# Shaping a Nanobody to a Helical Surface of a CopG Family Regulator

A largely nonpolar protein surface poses a problem of fit: a binder must cover exposed hydrocarbon closely while providing partners for the polar groups scattered through it. The site considered here, on a CopG family transcriptional regulator from Thioclava, was mostly helical and mixed aliphatic side chains with an arginine, an asparagine and the end of the chain. The binder was a 123-residue nanobody (VHH).

Target sequence: MSVTVTHKRDSVLMRRILEIGEDQIPAQIIAMRREKTLSKLMAEINASVLSDSTEERARAQAALDRLGFL

Starting nanobody: QVQLQESGGGLVQPGGSLRLSCAASGDISSIGSVGWYRQAPGHQRELVAVKFRRGIEYYTESVKGRFTISRDNARKMVYLQMNSLKPEDTAVYYCNALSFYRRGGLYEIDDYWGQGTQVTVSS

In silico complex, binder last:
């Protein structure tokens, strides 16, 4: 177990959904299910849905759009 | 809210075929993907096939060309056609459905599993 995590970014999983090719989304969801991180992805998206930043809400919508067309 | 029940498993000789069925009940309107997983004794449960709402299909490498997943929404059925069966396909096969939906302004995922059906391929 790591003793120190000095740089931990919010929305790591959501950012990955936004960055990979559309054809890779099914494989990424499969991997997240195996690693039991799918609920964490949804928590990241929901935090951005509730953000007071218009840019963050737009990122959440983009991630949802990519997931909703699976 | 969604219940899944598998059927169609059994004993078959190598080279044979089986068709597994999965009956869904409840509200399936939010189901984003359906799939089949399998678990052999002493192994972890592994993905066999998944079909996403938009029709994209994924198969684990060892079953490509031999297995076909399909979905009949009108009958609330998911199928796995298994051809050219091999002893290494012996496992309990589980039906799975993944639901994506909006609730109270937030987005949620539910994961549904059947109880499994045994497939045994024996020479």
């Amino acid at each position: 177990m790591s003793v120190t995590v000095t740089h931990k970014r919010d929305s790591v999983l959501m950012r990955r959904i936004l960055e990979i090719g559309e054809d890779q989304i099914p494989a990424q969801i499969i991997a997240m299910r195996r690693e039991k991180t799918l609920s964490k992805l949804m928590a990241e998206i929901n935090a951005s849905v509730l953000s007071d930043s218009t840019e963050e809400r737009a990122r959440a919508q983009a991630a949802l759009d990519r997931l909703g067309f699976l | 809210q969604v219940q899944l029940q598998e059927s169609g498993g059994g004993l078959v000789q190598p080279g044979g075929s089986l068709r597994l069925s999965c009956a869904a009940s409840g509200d399936i309107s939010s189901i984003g993907s359906v799939g089949w997983y399998r678990q052999a004794p002493g192994h972890q449960r592994e993905l066999v096939a998944v079909k996403f709402r938009r029709g994209i299909e994924y198969y684990t490498e060892s079953v490509k060309g031999r297995f076909t997943i399909s979905r009949d929404n009108a009958r609330k059925m998911v199928y796995l056609q298994m051809n050219s069966l091999k002893p290494e396909d012996t496992a309990v096969y589980y039906c799975n459905a993944l639901s994506f939906y909006r609730r109270g302004g937030l987005y949620e995922i539910d994961d549904y599993w059947g109880q499994g059906t045994q497939v045994t391929v024996s020479s």

All structures and binding effects described here were computed, and none was tested by experiment. Residues are numbered sequentially along each chain, not by an antibody scheme.

In the starting model, nanobody Y37, N96 and D111 made polar contacts with target R33. CDR2 lay against target P26, I30, F69 and L70, while CDR3 reached across target L38, M42, N46, V49, L50 and L64. Each variant was built on, and compared with, the parent sequence, meaning the best design up to that point. All mutations were in the nanobody.

## 1. G32S

G32S, in CDR1, was favored by the calculation. Glycine had only grazed target L70, whereas serine rested against target F69 and hydrogen-bonded to its backbone. Nanobody F100 also gained contact with target L64. A small polar side chain plausibly helped by satisfying an exposed backbone group, and the mutation entered the parent sequence.

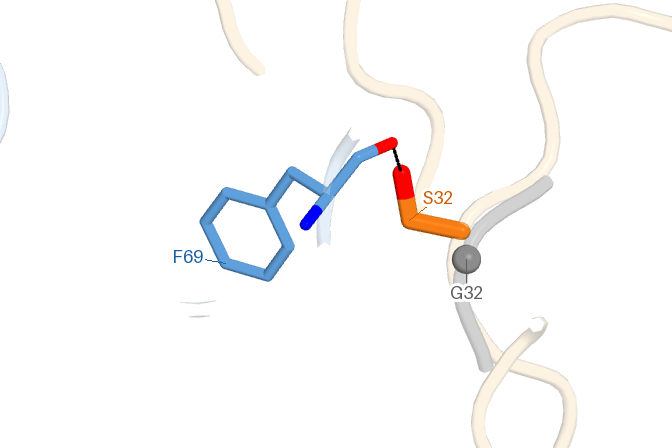
G32S beside target F69, with the old side chain in gray, the new one in orange and target residues in blue. These views use one predicted model apiece and draw its polar contacts as dashes; the discussion ignores those that don't recur across predictions.

## 2. L106N

L106N, in CDR3, produced a large predicted loss. Leucine had lain against target N46 and L50, but asparagine kept only N46, and nanobody F100 lost target M42 and L64. An amide was probably a poor substitute for hydrocarbon beside the target leucine. L106 was retained.

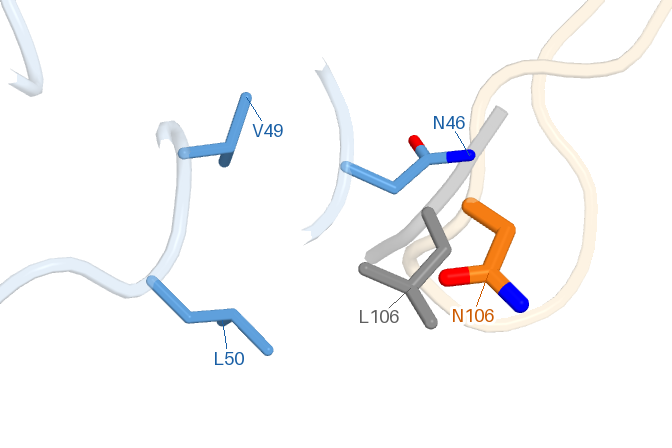
L106N with target N46, V49 and L50.

## 3. Y107L

With Y107L, also in CDR3, the modelled interaction became stronger. Tyrosine had contacted target V49 and L64. Leucine met target M42, I45 and L64, preserving the backbone hydrogen bond to target N46, which suggested that an aliphatic group fitted better between these helices.

Other contacts shifted as well: nanobody F100 exchanged target M42 and L64 for I29, nanobody R102 reached target L64, and nanobody R54 met target L70. The parent sequence now carried G32S+Y107L.

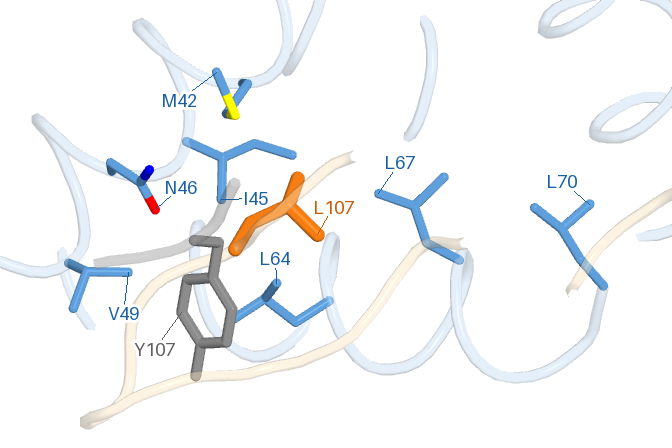
Y107L among target M42, I45, N46, V49 and L64.

## 4. L106I

L106I ranked far worse. In the current parent, leucine touched target N46, V49 and L50, and its isomer lost V49. Nanobody L98 lost target L38, while nanobody F100 traded target L67 for L38 and M42. Because the two isomers are similarly hydrophobic, shape was the likely cause: isoleucine branches nearer the backbone. The mutation was discarded.

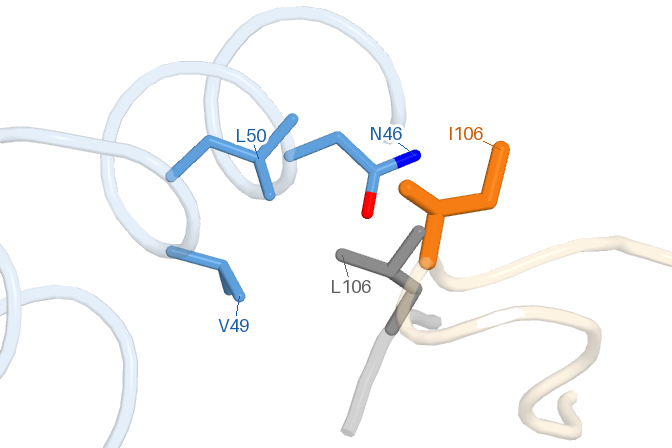
L106I with target N46, V49 and L50.

## 5. I56V

I56V, in CDR2, left computed binding about the same. Both side chains rested on target P26, so the extra carbon of isoleucine apparently contributed little. The parent sequence was kept.

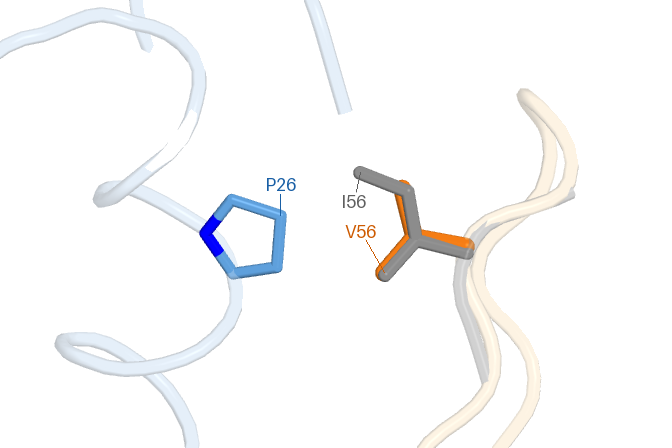
I56V beside target P26.

## 6. L107F

L107F was strongly disfavored by the calculation. Phenylalanine kept the contacts with target M42, I45 and L64 and the backbone bond to target N46, and it even added target L67. Its neighbor, nanobody L106, lost target V49, however. The rigid ring may have displaced the loop, so that touching more of the target did not mean fitting it better. L107 stayed.

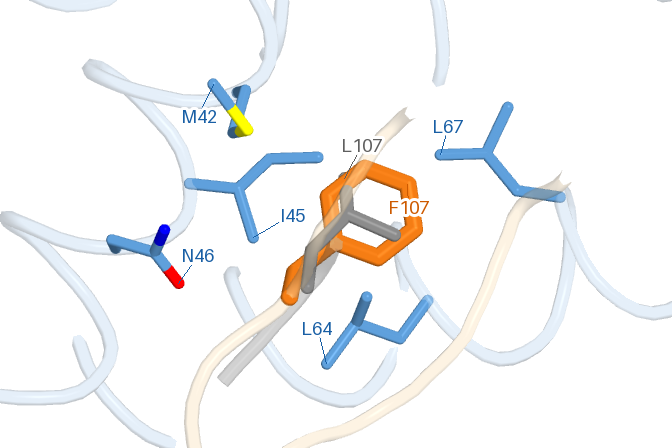
L107F among target M42, I45, N46, L64 and L67.

## 7. I56N+E108V

I56N+E108V gave a predicted gain. In CDR2, asparagine only brushed target P26, on which isoleucine had rested. In CDR3, position 108 had marginal contact with target M42 as either glutamate or valine. These contacts did not explain the gain, and neither mutation was tried alone, so neither could be credited. Both joined G32S+Y107L in the parent sequence.

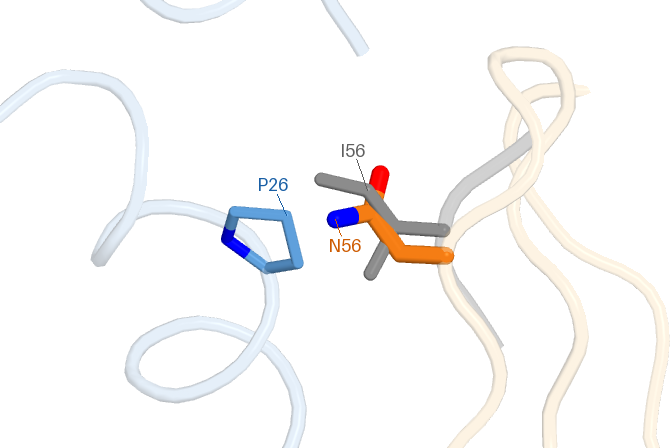
I56N, one of the paired mutations, beside target P26.

## 8. F100V

Computed binding went down with F100V, in CDR3. Phenylalanine had spanned target I29, L67 and L70, whereas valine touched only target F69. Nanobody S32 gained contact and a hydrogen bond with F69, and nanobody L47 met target I30. Against this, nanobody Y37 and R54 lost their hydrogen bonds to target R33 and F69, respectively, and nanobody F52 lost target L70. Valine was probably too short to bridge the same hydrophobic surface, and it was not adopted.

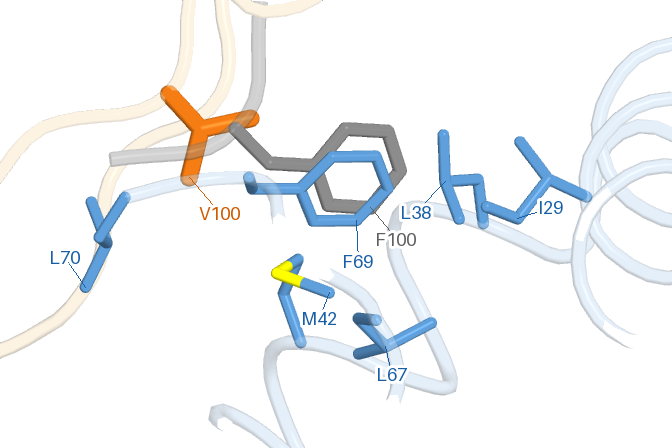
F100V with target I29, L67, F69 and L70.

## 9. R54E+I109V

R54E+I109V caused a large predicted loss. In CDR2, arginine had hydrogen-bonded to the backbone of target F69 and lain along F69 and L70, but glutamate kept only the side-by-side contact with F69. CDR3 position 109 touched target M42 before and after. New contacts from nanobody S32 to target L70 and nanobody F100 to target L38 did not compensate.

The lost hydrogen bond and a negative charge near the target's C-terminus were plausible causes, although a contribution from I109V could not be excluded. Both mutations were dropped.

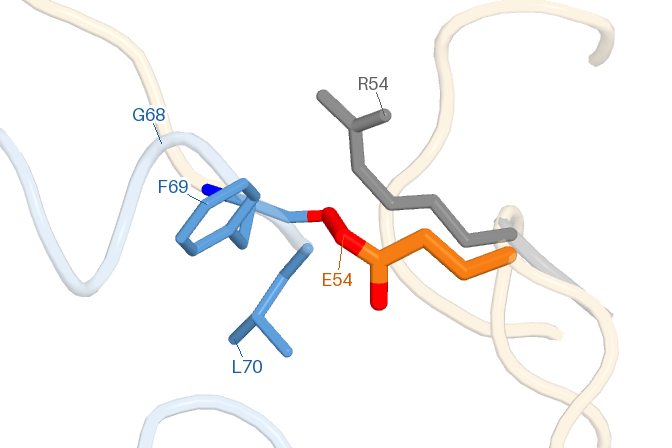
R54E near target G68, F69 and L70.

## 10. L107G

L107G weakened the modelled interaction. The backbone hydrogen bond to target N46 survived, but the side-chain contacts with target M42, I45 and L64 vanished. Nanobody F100 picked up M42, and nanobody S32 and R54 gained interactions with target L70, without offsetting the loss. Together with the aromatic variants, this suggested that position 107 needed filling, but with moderate bulk. Leucine was retained.

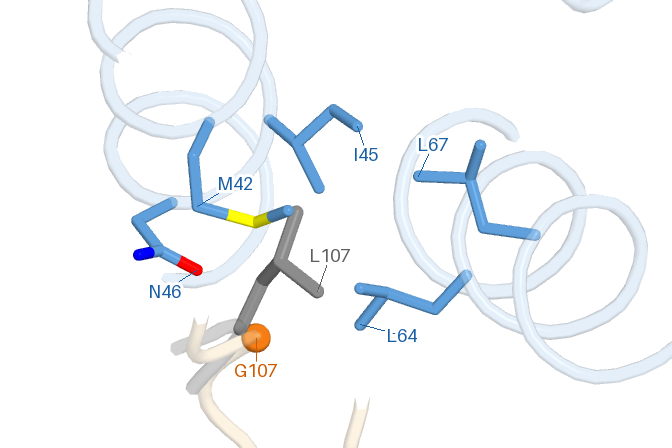
L107G with target M42, I45, N46 and L64.

## 11. F100Y

F100Y ranked far below the parent sequence. Tyrosine still met target L67 and L70 but lost target I29, while nanobody R54 gained a backbone-to-backbone hydrogen bond with L70. The added hydroxyl may have been too bulky, or too costly to strip of water, in these nonpolar surroundings. F100 remained.

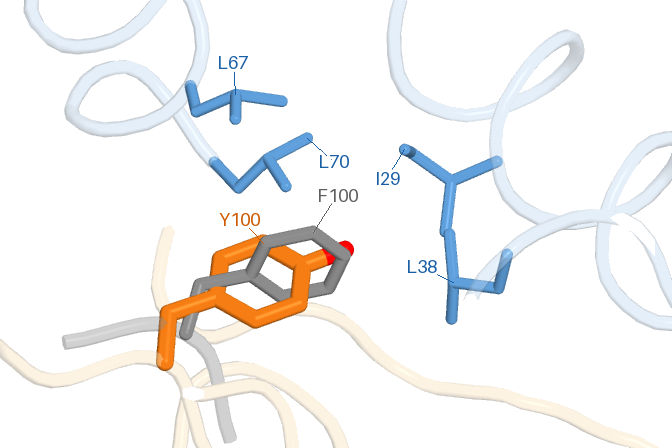
F100Y among target I29, L38, L67 and L70.

## 12. R102I

R102I, in CDR3, made essentially no predicted difference. Arginine and isoleucine both leaned on target L64, suggesting that the contact depended on hydrocarbon and not on positive charge. The parent sequence kept R102.

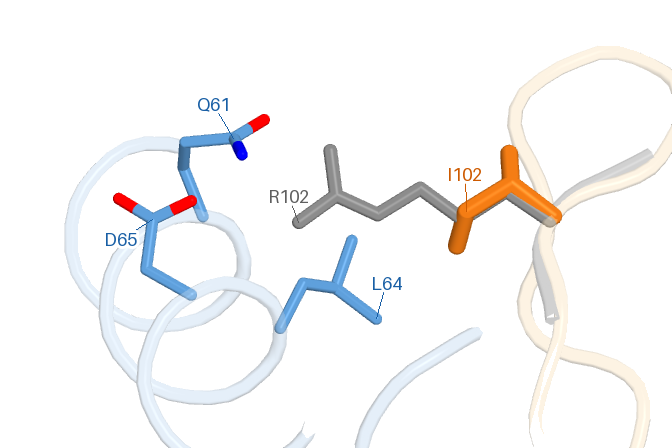
R102I near target Q61, L64 and D65.

## 13. F100Y+L106T

F100Y+L106T was heavily disfavored by the calculation. In the parent, these positions had covered target I29, L67 and L70, and target N46, V49 and L50, respectively. The variant could not be placed reliably on the target, so its contacts were unknown. Both mutations put hydroxyls where hydrocarbon had been, but F100Y alone had already caused a large predicted loss, leaving the effect of threonine unresolved. Neither was kept.

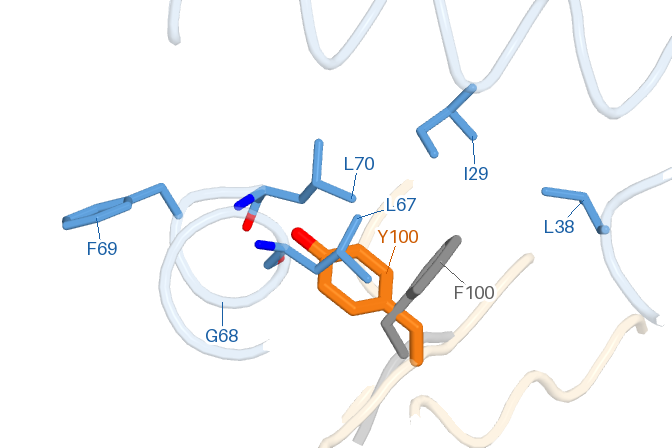
F100Y near target I29, L67 and L70, with the variant laid onto the earlier design's pose.

## 14. L106V

Computed binding fell with L106V. Valine retained target N46 but reached neither V49 nor L50. As with asparagine and isoleucine, the replacement covered less of this helix, consistent with a need for leucine's reach and shape. The contacts did not explain why valine fared less poorly than isoleucine. The parent sequence was unchanged.

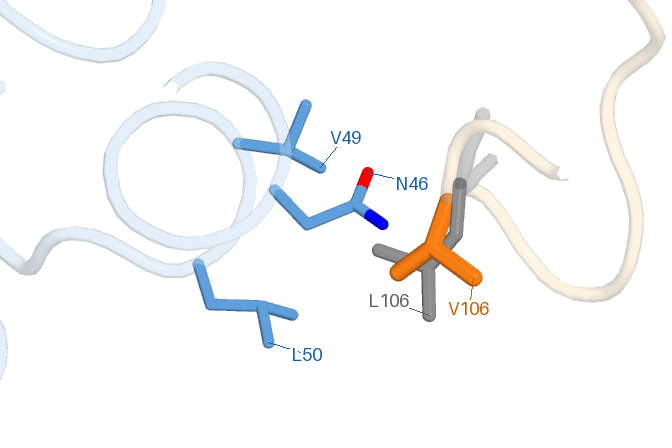
L106V with target N46, V49 and L50.

## 15. F52S

F52S, in CDR2, led to a large predicted loss. The phenylalanine ring had linked target P26, I30 and L70, and with serine no dependable binding arrangement emerged. The ring probably served as a hydrophobic anchor that a small polar group could not replace. F52 was kept.

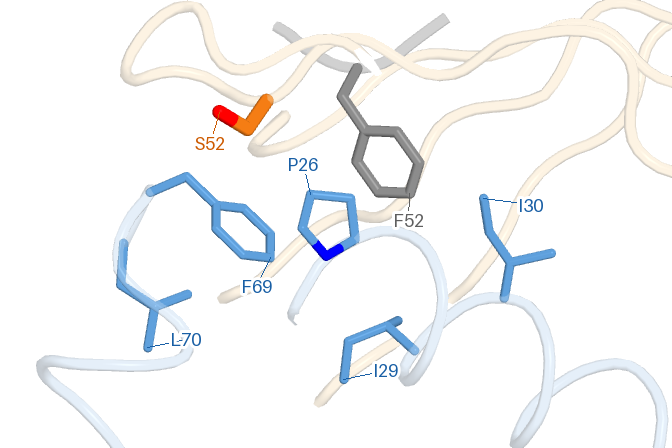
F52S with target P26, I30 and L70.

## 16. F100Y+V108L

F100Y+V108L made the modelled interaction much weaker. Tyrosine contacted target M42 instead of I29, L67 and L70, and leucine 108 made no consistent contact where valine had grazed M42. Although nanobody L47 gained target I30, nanobody F52, R102 and L106 lost target I30, L64 and V49, respectively. The result resembled that of F100Y alone and revealed little about V108L. The pair was rejected.

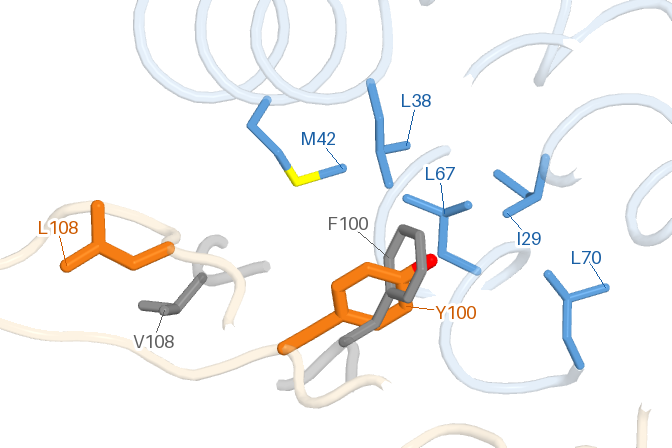
F100Y+V108L with target I29, L38, M42, L67 and L70.

## What the target asked of a binder

The best design carried G32S+I56N+Y107L+E108V. It ranked far better than the starting nanobody, and its interface was predicted with confidence.

Final nanobody: QVQLQESGGGLVQPGGSLRLSCAASGDISSISSVGWYRQAPGHQRELVAVKFRRGNEYYTESVKGRFTISRDNARKMVYLQMNSLKPEDTAVYYCNALSFYRRGGLLVIDDYWGQGTQVTVSS

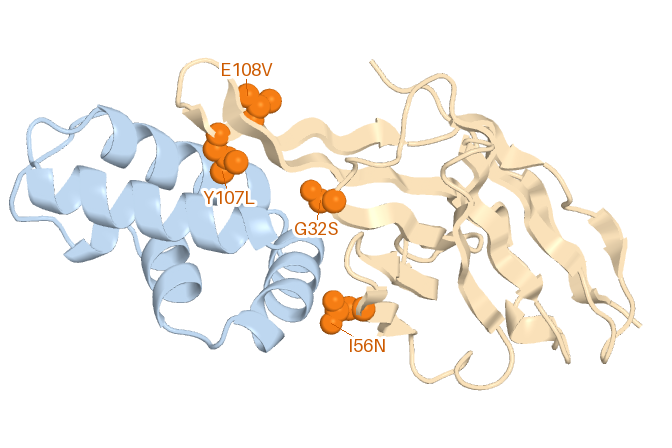
The final complex, with the target in pale blue, the nanobody in pale orange and side chains that differ from the start as orange spheres.

The predictions favored closely fitted hydrophobic side chains at the main nanobody positions: phenylalanine at 52 against target P26, I30 and L70; phenylalanine at 100 against target I29, L67 and L70; leucine at 106 along target N46, V49 and L50; and leucine at 107 against target M42, I45 and L64.

Polar contacts accompanied this core. Nanobody Y37, N96 and D111 engaged target R33, R53 and R54 bonded to the target's terminal backbone, and the backbone of L107 bonded to target N46. Of these residues, Y37, R53, N96 and D111 were never varied. Serine was favored over glycine at nanobody position 32, although its bond to target F69 did not persist in the final model. Positions 56 and 102 tolerated the substitutions tried.

The calculations argued against shrinking the hydrophobic anchors, adding polar groups to them, placing β-branched residues at 106 or aromatic rings at 107, and, less certainly, putting an acid at 54. Predicted binding depended on the shape of each side chain as well as its hydrophobicity.